# An antibody against the phage regulator AlpA

The target was AlpA, a phage transcriptional regulator from Desulfovibrio, possibly represented here by just one domain.

Target sequence: MTTHEIMAIPPAIPLEGFVRTKQVLQMFPIGRTTLWRKIRAGKFPKPRKLGPKTSVWDVAELRALKDSIMREDGNEQF

The binder was an antibody Fv, with this starting sequence: VH: QVQLQESGPGLVKPSETLSLTCSISGVLARYYGASWIRQSPGKGLEWIGYILLGGSTYYNPSLKSRLTISVDTSKNQFSLKITSVTAADTAVYYCASVRPFYSGALKYWGQGTPVTVSS VL: EIVLTQSPATLSVSPGGRASLSCRASQSIGNDLSWYQQKPGQAPRLVIYGASNRATDISPRFSGSRSGTDFNLTISRMQSGDFAVYFCQQTDTSPRTFGQGTKLEIK

Predicted complex (target, then binder):
């Protein structure tokens, strides 16, 4: 998959289950390079392997991270 | 208010396993991961490893073969185990909260617990 | 592994004076550097994060800055509670690493 081939309608983000990188970047609108840098630095959850070439994230994990970010609005976390 | 407290034995025999628990409390406790840090006169402050929301772990390569960090989310407790300890593992051990996504700075620290490895 | 070299090892400053502490990273870490204050018998306390941002309840007498891989912590109008050991830590690259510390003592 290339990002340019599916830009017209992005995949929906399910309430539970797994998502791939494109959906992660919909939830966290940062650059792809930034995402992988954060993963290597331990600032973002690691993907899990469902198969040899299939890396995904648990949606619940991503929502917990998003909630953590949102609940720190009055904190100096920037 | 987020608070952390380390607990565990202060004396461990060589070749045995060092086992510590960190309890985290406060309204936002379920949204934090935990880092383990130790401090000794010979090595100063040394990052041991951390665990993020959802269970991802990152270990210092120097300790990785002997190290397990885990979380029990129902108890808001994080655990550290270091197997096959030697005198070099003598230190004050801290847990500190991990702030995911941002700078990674450690705002909340436990008081520290001294651990001596001695015959 | 990224080495953080702090200088000087010990810095003597009169009360009311100004202290400047240095931390140099062995490679680029962006702004992912924090400063901690530690008094005897206590855990470290976060004073600066993201190279230049003061943590909650930290006096504006504390200031952090970056030039490339060189980071500085400046404390103006030194008060008795500021004499402590200061550590820098980088969080850009695993394993995360600390500097060896600068002891800030009364002159």
């Amino acid at each position: 998959m290339t990002t340019h081939e599916i830009m017209a309608i992005p995949p929906a983000i399910p309430l539970e289950g797994f998502v791939r990188t494109k959906q992660v970047l919909q939830m966290f609108p940062i650059g792809r390079t930034t995402l992988w840098r954060k993963i290597r630095a331990g600032k973002f959850p690691k993907p899990r392997k469902l198969g040899p070439k299939t890396s995904v994230w648990d949606v619940a994990e991503l929502r917990a991270l998003k909630d953590s970010i949102m609940r720190e609005d009055g904190n100096e976390q920037f | 208010q987020v608070q952390l407290q380390e607990s565990g034995p202060g004396l461990v025999k060589p070749s045995e396993t060092l086992s510590l628990t960190c309890s985290i409390s406060g309204v936002l406790a379920r949204y934090y991961g935990a880092s383990w840090i130790r401090q000794s006169p010979g090595k100063g402050l040394e990052w041991i490893g951390y665990i993020l929301l959802g269970g991802s772990t990152y270990y210092n390569p120097s300790l990785k073969s002997r190290l397990t960090i885990s979380v029990d989310t129902s108890k808001n407790q994080f655990s550290l185990k270091i197997t096959s300890v030697t005198a070099a593992d003598t230190a004050v051990y801290y847990c500190a909260s991990v702030r995911p996504f941002y700078s990674g700075a450690l705002k909340y620290w436990g008081q520290g617990t001294p651990v001596t490895v001695s015959s | 592994e990224i080495v953080l070299t702090q200088s000087p090892a010990t810095l003597s400053v009169s009360p009311g004076g100004r202290a400047s502490l240095s931390c140099r990273a062995s490679q680029s870490i962006g702004n992912d550097l924090s400063w901690y204050q530690q008094k005897p018998g206590q855990a470290p306390r976060l004073v600066i994060y993201g190279a230049s941002n003061r943590a909650t309840d930290i006096s504006p007498r504390f200031s952090g800055s970056r030039s490339g891989t060189d980071f500085n912590l400046t404390i103006s109008r030194m008060q008795s509670g500021d004499f402590a050991v200061y550590f820098c830590q980088q969080t850009d690259t695993s394993p995360r690493t600390f500097g060896q510390g600068t002891k800030l003592e009364i002159k």

The site covered two helical stretches, around Lys38 and Ser68, the loop from Gly42 to Lys46, and the C-terminal tail. Antibody residues carry the prefix H: for the heavy chain or L: for the light, and target residues carry none. Numbering is sequential along each chain, not by an antibody scheme. None of these antibodies was made or assayed, so every structure and binding effect is a prediction.

## Around Arg71 and the Gly42 loop

We began with H:tyrosine 31 to leucine and H:serine 103 to asparagine, and predicted binding was weaker. H:Tyr31 had lain against Asp67, Ser68 and Arg71, hydrogen bonding to the latter two, while H:Ser103 only grazed Lys43. The candidate could not be placed reliably, so losing the aromatic ring was only a possible cause.

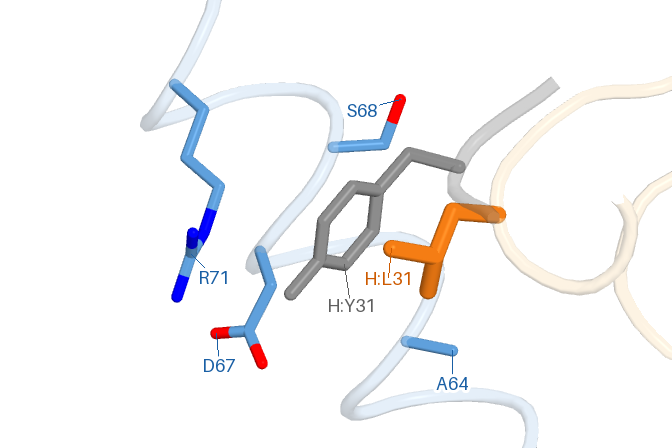
H:tyrosine 31 to leucine, overlaid on the earlier pose near Asp67, Ser68 and Arg71, with the old side chain gray, the new one orange and target residues blue. Each close-up shows one of several predicted models, with close polar atoms joined by dashes; some don't hold up in repeat predictions, and the text doesn't count them.

H:leucine 52 to arginine, with L:aspartate 32 to asparagine, came out far behind in the prediction. H:Leu52 had rested on Gly42, and L:Asp32 had formed a salt bridge with Lys43. No dependable pose emerged, but adding positive charge and removing negative charge beside a lysine-rich loop was plausibly unfavorable.

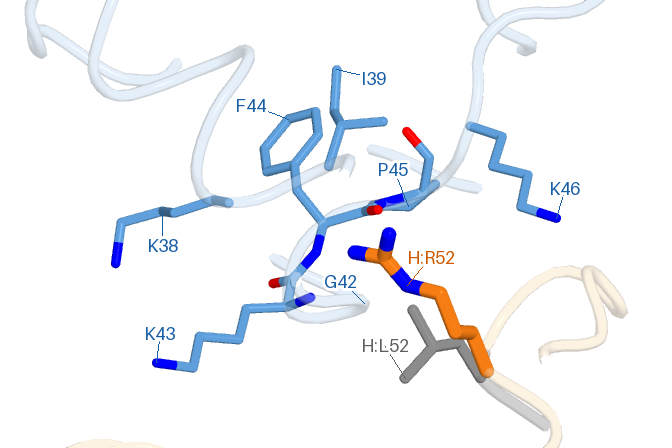
H:leucine 52 to arginine, overlaid on the earlier pose beside Gly42, Lys43 and Phe44.

H:arginine 99 to lysine and L:arginine 96 to tryptophan were together predicted to improve binding. Where H:Arg99 had brushed Glu76, the lysine made a salt bridge with Asp73. L:Trp96 kept the hydrogen bond to the Ala41 backbone while shedding a positive charge, which may have suited this basic region. H:Ser56 also gained a bond to Glu61. This candidate became the best design so far.

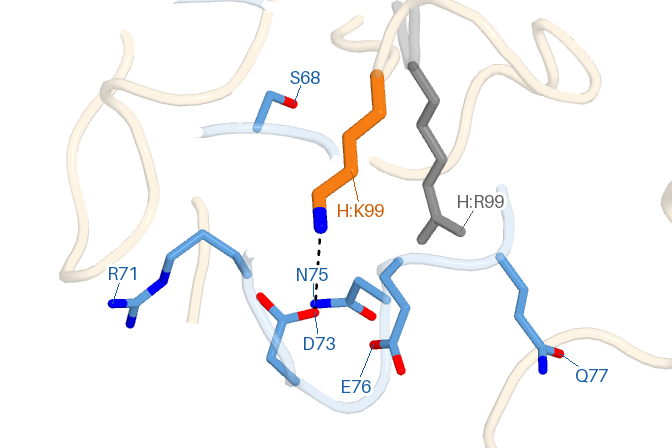
H:arginine 99 to lysine, with Asp73 and Glu76.

Next came H:serine 56 to tryptophan and L:aspartate 92 to methionine, which were predicted to impair binding. The tryptophan spread over Lys43 to Pro45 and Glu61, but gave up the serine's hydrogen bonds to Glu61 and Lys46, and H:Thr57 lost its Lys46 bond too. L:Met92 gained packing on Arg37. The extra surface apparently did not repay the lost polar contacts.

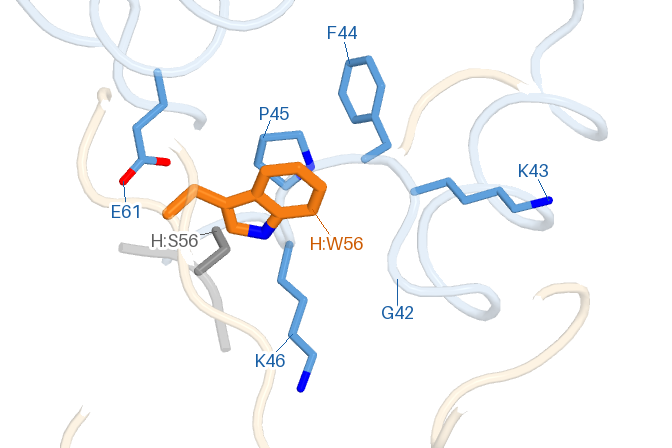
H:serine 56 to tryptophan, among Pro45, Lys46 and Glu61.

With H:tyrosine 58 to phenylalanine and H:lysine 99 to arginine, predicted binding was about the same. The phenylalanine still covered Gly42 and Lys46 but lacked the hydroxyl that had bonded to the backbone of Ile39 and Phe44. The arginine exchanged the Asp73 salt bridge for hydrogen bonds to Ser68 and Arg71. Neither edit was kept.

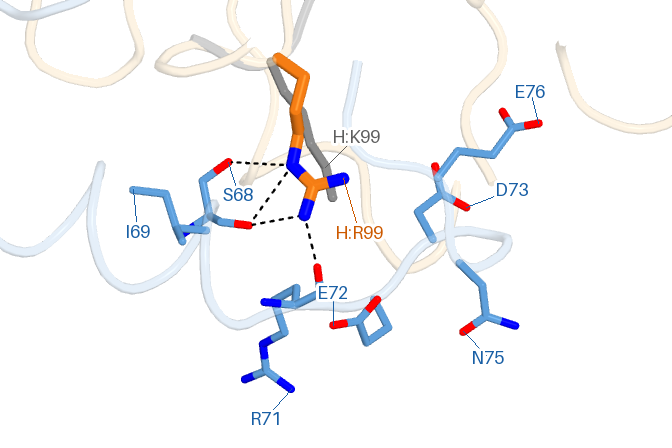
H:lysine 99 to arginine, near Ser68, Arg71 and Asp73.

## The C-terminal tail

H:threonine 57 to valine and L:tyrosine 49 to arginine left the prediction essentially level. H:Val57 still bonded to Lys46 through its backbone, which needed no particular side chain. The framework residue L:Arg49 traded packing on Gln77 and Phe78 for contact with Asn75 and a salt bridge to Glu76, perhaps an even exchange.

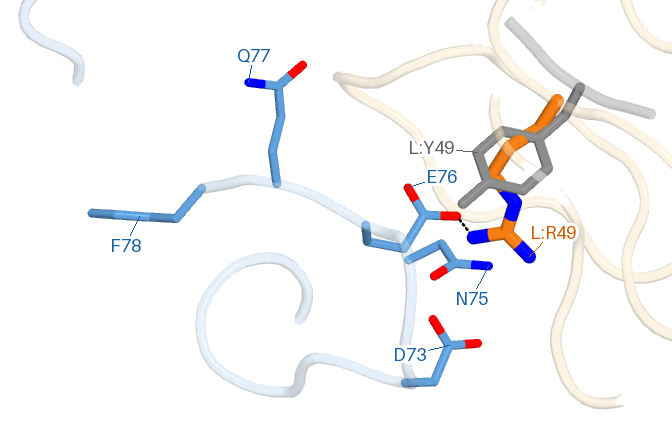
L:tyrosine 49 to arginine, beside Glu76, Gln77 and Phe78.

H:lysine 99 to arginine returned, now with H:serine 103 to threonine, and again predicted binding hardly moved. The arginine left Asp73 for the backbone of Ser68 and Arg71. The threonine kept one of the serine's two bonds to Phe78, packed against it, and bonded to Lys43. These two neutral results with arginine suggested that H:Lys99 alone did not explain the earlier gain.

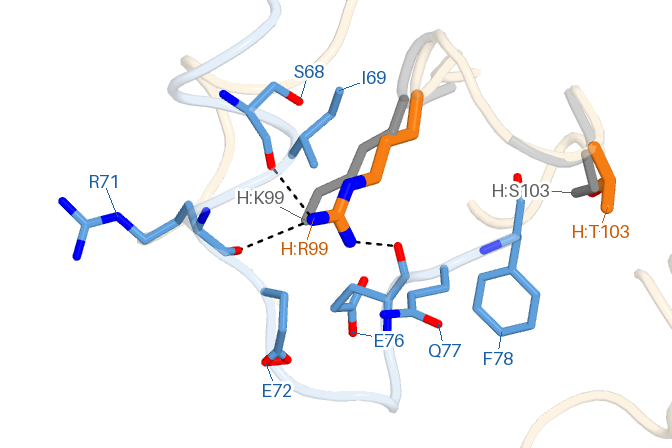
H:lysine 99 to arginine and H:serine 103 to threonine, with Ser68, Arg71 and Phe78.

For H:serine 103 to lysine with L:aspartate 92 to tyrosine, predicted binding was much weaker. The small serine had held the Phe78 backbone, while the aspartate sat loosely near Arg37, Ala41 and Lys43. Both replacements were larger and made the binder more positive, but without a trustworthy pose, crowding and repulsion remained guesses.

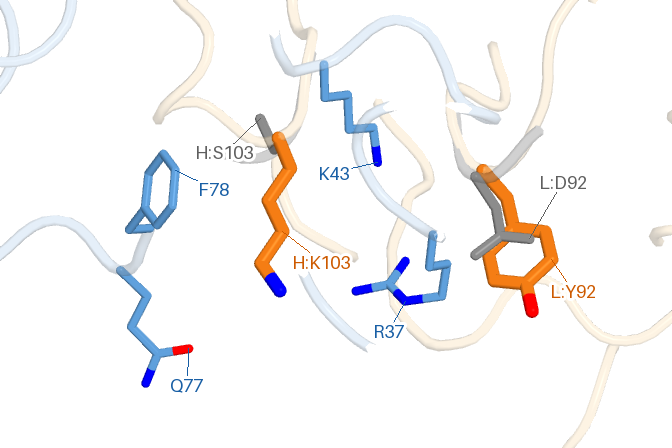
L:aspartate 92 to tyrosine and H:serine 103 to lysine, with Arg37, Lys43 and Phe78.

H:tyrosine 32 to methionine and H:lysine 107 to tryptophan made no appreciable difference to the prediction. The methionine lost a faint touch on Asp73. H:Lys107 had no stable partner in the best design so far, whereas the tryptophan packed and hydrogen bonded on Glu76, which H:Ser103 now also reached. More contact with the tail brought no net benefit.

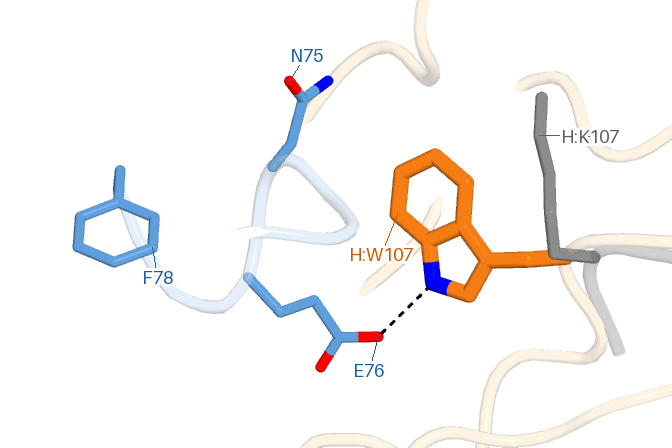
H:lysine 107 to tryptophan, near Asn75, Glu76 and Phe78.

## The two helical flanks

H:serine 56 to tyrosine, paired with H:lysine 107 to phenylalanine, was predicted to impair binding sharply. The complex had no well-defined arrangement to inspect. Since H:107 had accepted an aromatic before, and both aromatics at H:56 belonged to weaker candidates, suspicion fell on losing the compact serine between Pro45 and Glu61.

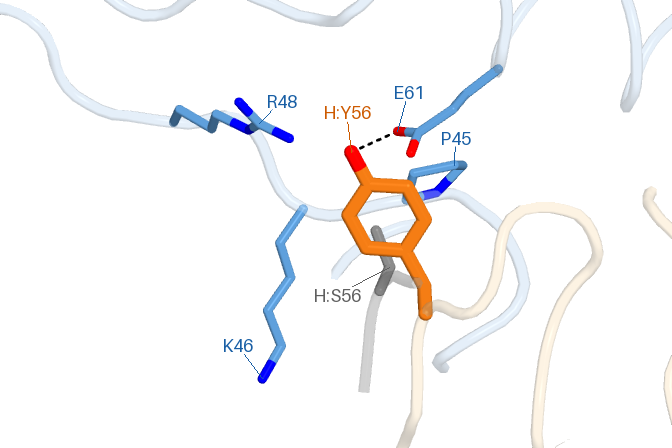
H:serine 56 to tyrosine, with Pro45, Lys46 and Glu61.

H:glycine 54 to leucine and L:serine 94 to valine came out ahead in the prediction. The glycine had scarcely reached Glu61; the leucine lay across Ala60, Glu61 and Ala64, and neighboring H:Leu53 gained packing on Glu61, Ala64 and Leu65. The small alanines probably left room for a hydrophobic side chain. On the other helix, L:Val94 packed on Ala41 and made a backbone hydrogen bond with Arg40. Both edits were carried forward.

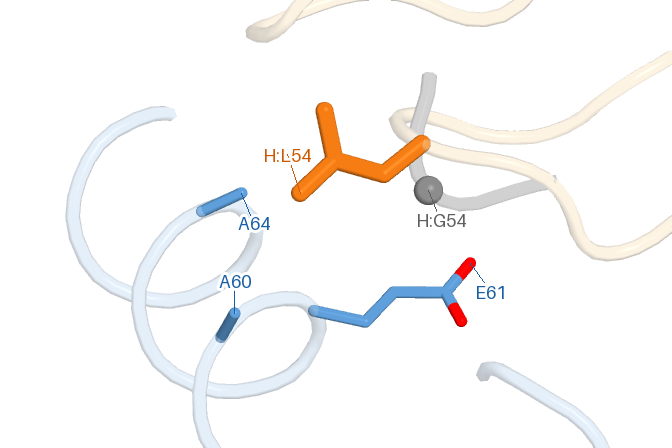
H:glycine 54 to leucine, against Ala60, Glu61 and Ala64.

Predicted binding weakened with H:tyrosine 31 to aspartate and L:valine 94 to serine. The aspartate formed a salt bridge with Arg71 but lost the ring's packing on Asp67 and Ser68. The serine kept the Arg40 backbone bond but no longer packed on Ala41, and H:Leu53 lost contact with Glu61. One new charge pair seemed a poor substitute for that packing.

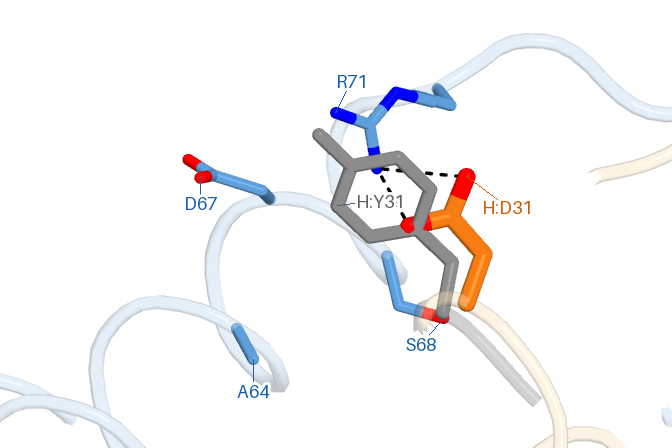
H:tyrosine 31 to aspartate, near Asp67, Ser68 and Arg71.

L:aspartate 92 to leucine and L:threonine 93 to methionine fell far behind in the prediction. Old and new residues alike only skimmed Arg40 and Ala41, so the contacts did not explain the drop. Every candidate lacking L:Asp92 did fare worse, hinting that its negative charge mattered near Arg37 and Arg40.

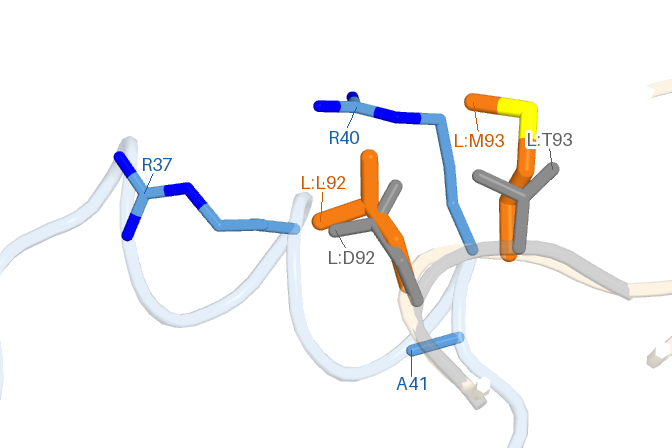
L:aspartate 92 to leucine and L:threonine 93 to methionine, beside Arg37, Arg40 and Ala41.

## The hydrophobic center and its rim

After H:tyrosine 102 to arginine and L:threonine 56 to serine, predicted binding was roughly unchanged. The arginine stayed against Phe78 but left Ile69. The serine, which retained a hydroxyl, kept one hydrogen bond to Glu76 and lost the backbone one. These lost contacts appeared dispensable.

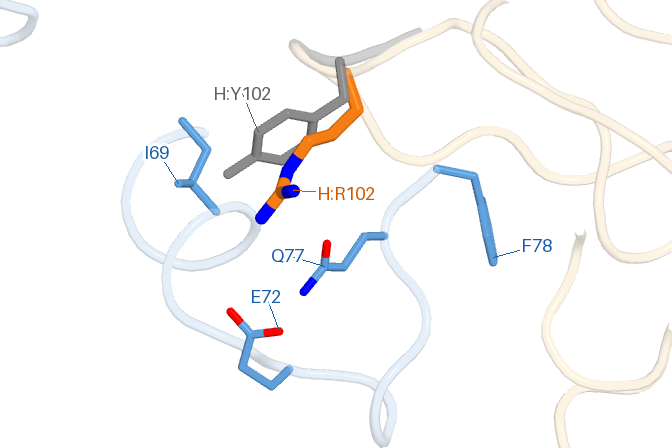
H:tyrosine 102 to arginine, with Ile69 and Phe78.

H:tyrosine 50 to phenylalanine with H:phenylalanine 101 to tyrosine also amounted to a tie in the prediction. H:Phe50 still touched Gly42 but could not hydrogen bond to it. H:Tyr101 kept its backbone bonds to Lys38 and Lys43 and its packing on Lys38 and Ile69, while losing Ile30, Phe44 and Leu65. The contacts did not reveal why this cost so little.

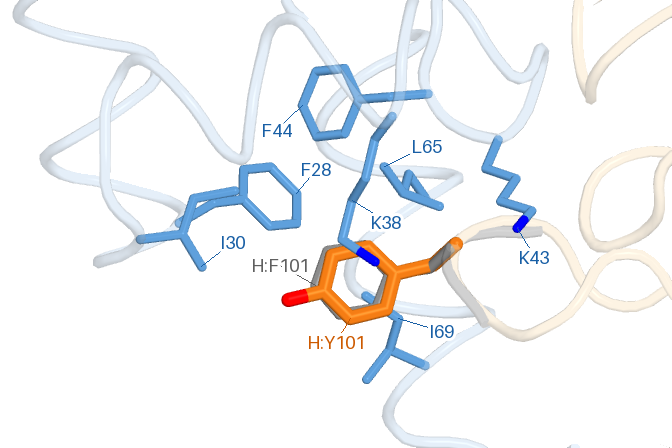
H:phenylalanine 101 to tyrosine, among Ile30, Lys38, Phe44, Leu65 and Ile69.

With H:leucine 52 to phenylalanine and L:glycine 30 to arginine, predicted binding was stronger. The ring met Phe44 and Pro45 as the leucine had, perhaps with a better fit. L:Arg30 added packing on Arg37 despite their like charges, and H:Tyr108 gained packing and a hydrogen bond on Asn75. The credit could not be divided, and the pair entered the best design so far.

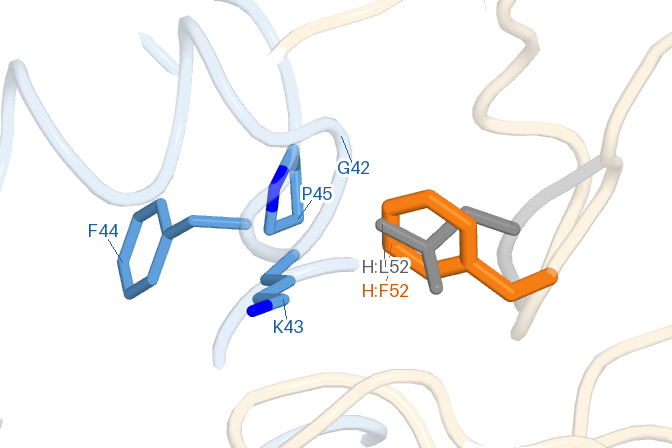
H:leucine 52 to phenylalanine, against Phe44 and Pro45.

H:phenylalanine 52 to leucine, combined with L:tyrosine 49 to lysine, was predicted to impair binding severely. The leucine still reached Phe44 and Pro45. The lysine abandoned Phe78 for the Asn75 backbone, while H:Ser103 lost both bonds to Phe78 and H:Tyr108 its bond to Asn75. The tail's grip loosened, though arginine had earlier been tolerated at L:49, and the reversal at H:52 may have contributed.

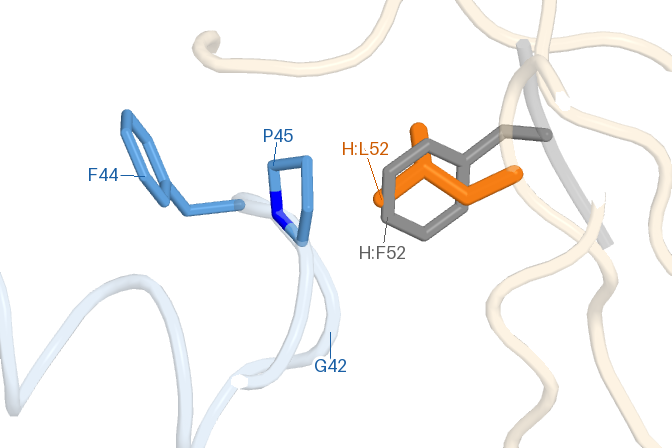
H:phenylalanine 52 to leucine, near Gly42, Phe44 and Pro45.

H:tyrosine 31 to asparagine and H:glycine 55 to arginine gave much weaker predicted binding. The asparagine held Ser68 but lost Asp67 and Arg71. The arginine paired with Asp58 yet came close to positively charged Arg48. H:Leu54 lost its Glu61 bond and Ala64 packing, and H:Tyr108 its Asn75 bond, suggesting a disturbance beyond the edited positions.

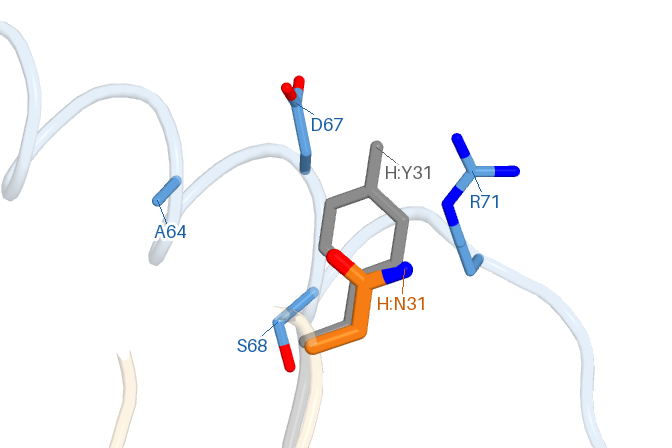
H:tyrosine 31 to asparagine, with Asp67, Ser68 and Arg71.

## What AlpA asks of a binder

The best design overall carried H:Phe52, H:Leu54, H:Lys99, L:Arg30, L:Val94 and L:Trp96. It came out far ahead of the start in the prediction, with a confidently modelled interface.

Its sequence was: VH: QVQLQESGPGLVKPSETLSLTCSISGVLARYYGASWIRQSPGKGLEWIGYIFLLGSTYYNPSLKSRLTISVDTSKNQFSLKITSVTAADTAVYYCASVKPFYSGALKYWGQGTPVTVSS VL: EIVLTQSPATLSVSPGGRASLSCRASQSIRNDLSWYQQKPGQAPRLVIYGASNRATDISPRFSGSRSGTDFNLTISRMQSGDFAVYFCQQTDTVPWTFGQGTKLEIK

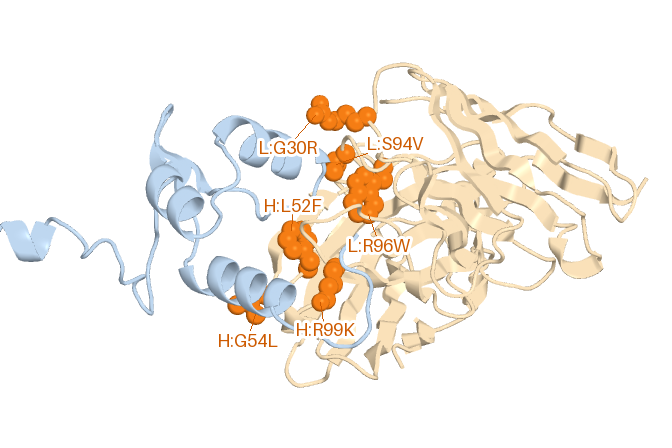
The whole final complex, with the target pale blue, the binder pale orange and side chains that differ from the start as orange spheres.

Edits came in pairs, so preferences at single positions remained inferences. The predictions favored an aromatic at H:101, anchored by backbone bonds to Lys38 and Lys43, with hydrophobic packing around it: phenylalanine at H:52 on Phe44 and Pro45, leucines at H:53 and H:54 along the Glu61 helix, and valine at L:94 near Ala41. They favored tyrosine at H:31 across Asp67, Ser68 and Arg71, and small hydroxyl residues at H:56 and H:103, facing Glu61 and Phe78. In the light chain, they favored aspartates at L:32 and L:92, opposite Lys43 and Arg40, and accommodated tryptophan at L:96.

The predictions disfavored bulky residues at H:56, arginine at H:52 or H:55, lysine at H:103 or L:49, and removal of either aspartate. New salt bridges were no guarantee of progress. What they favored most consistently was added packing that left the existing backbone hydrogen bonds in place.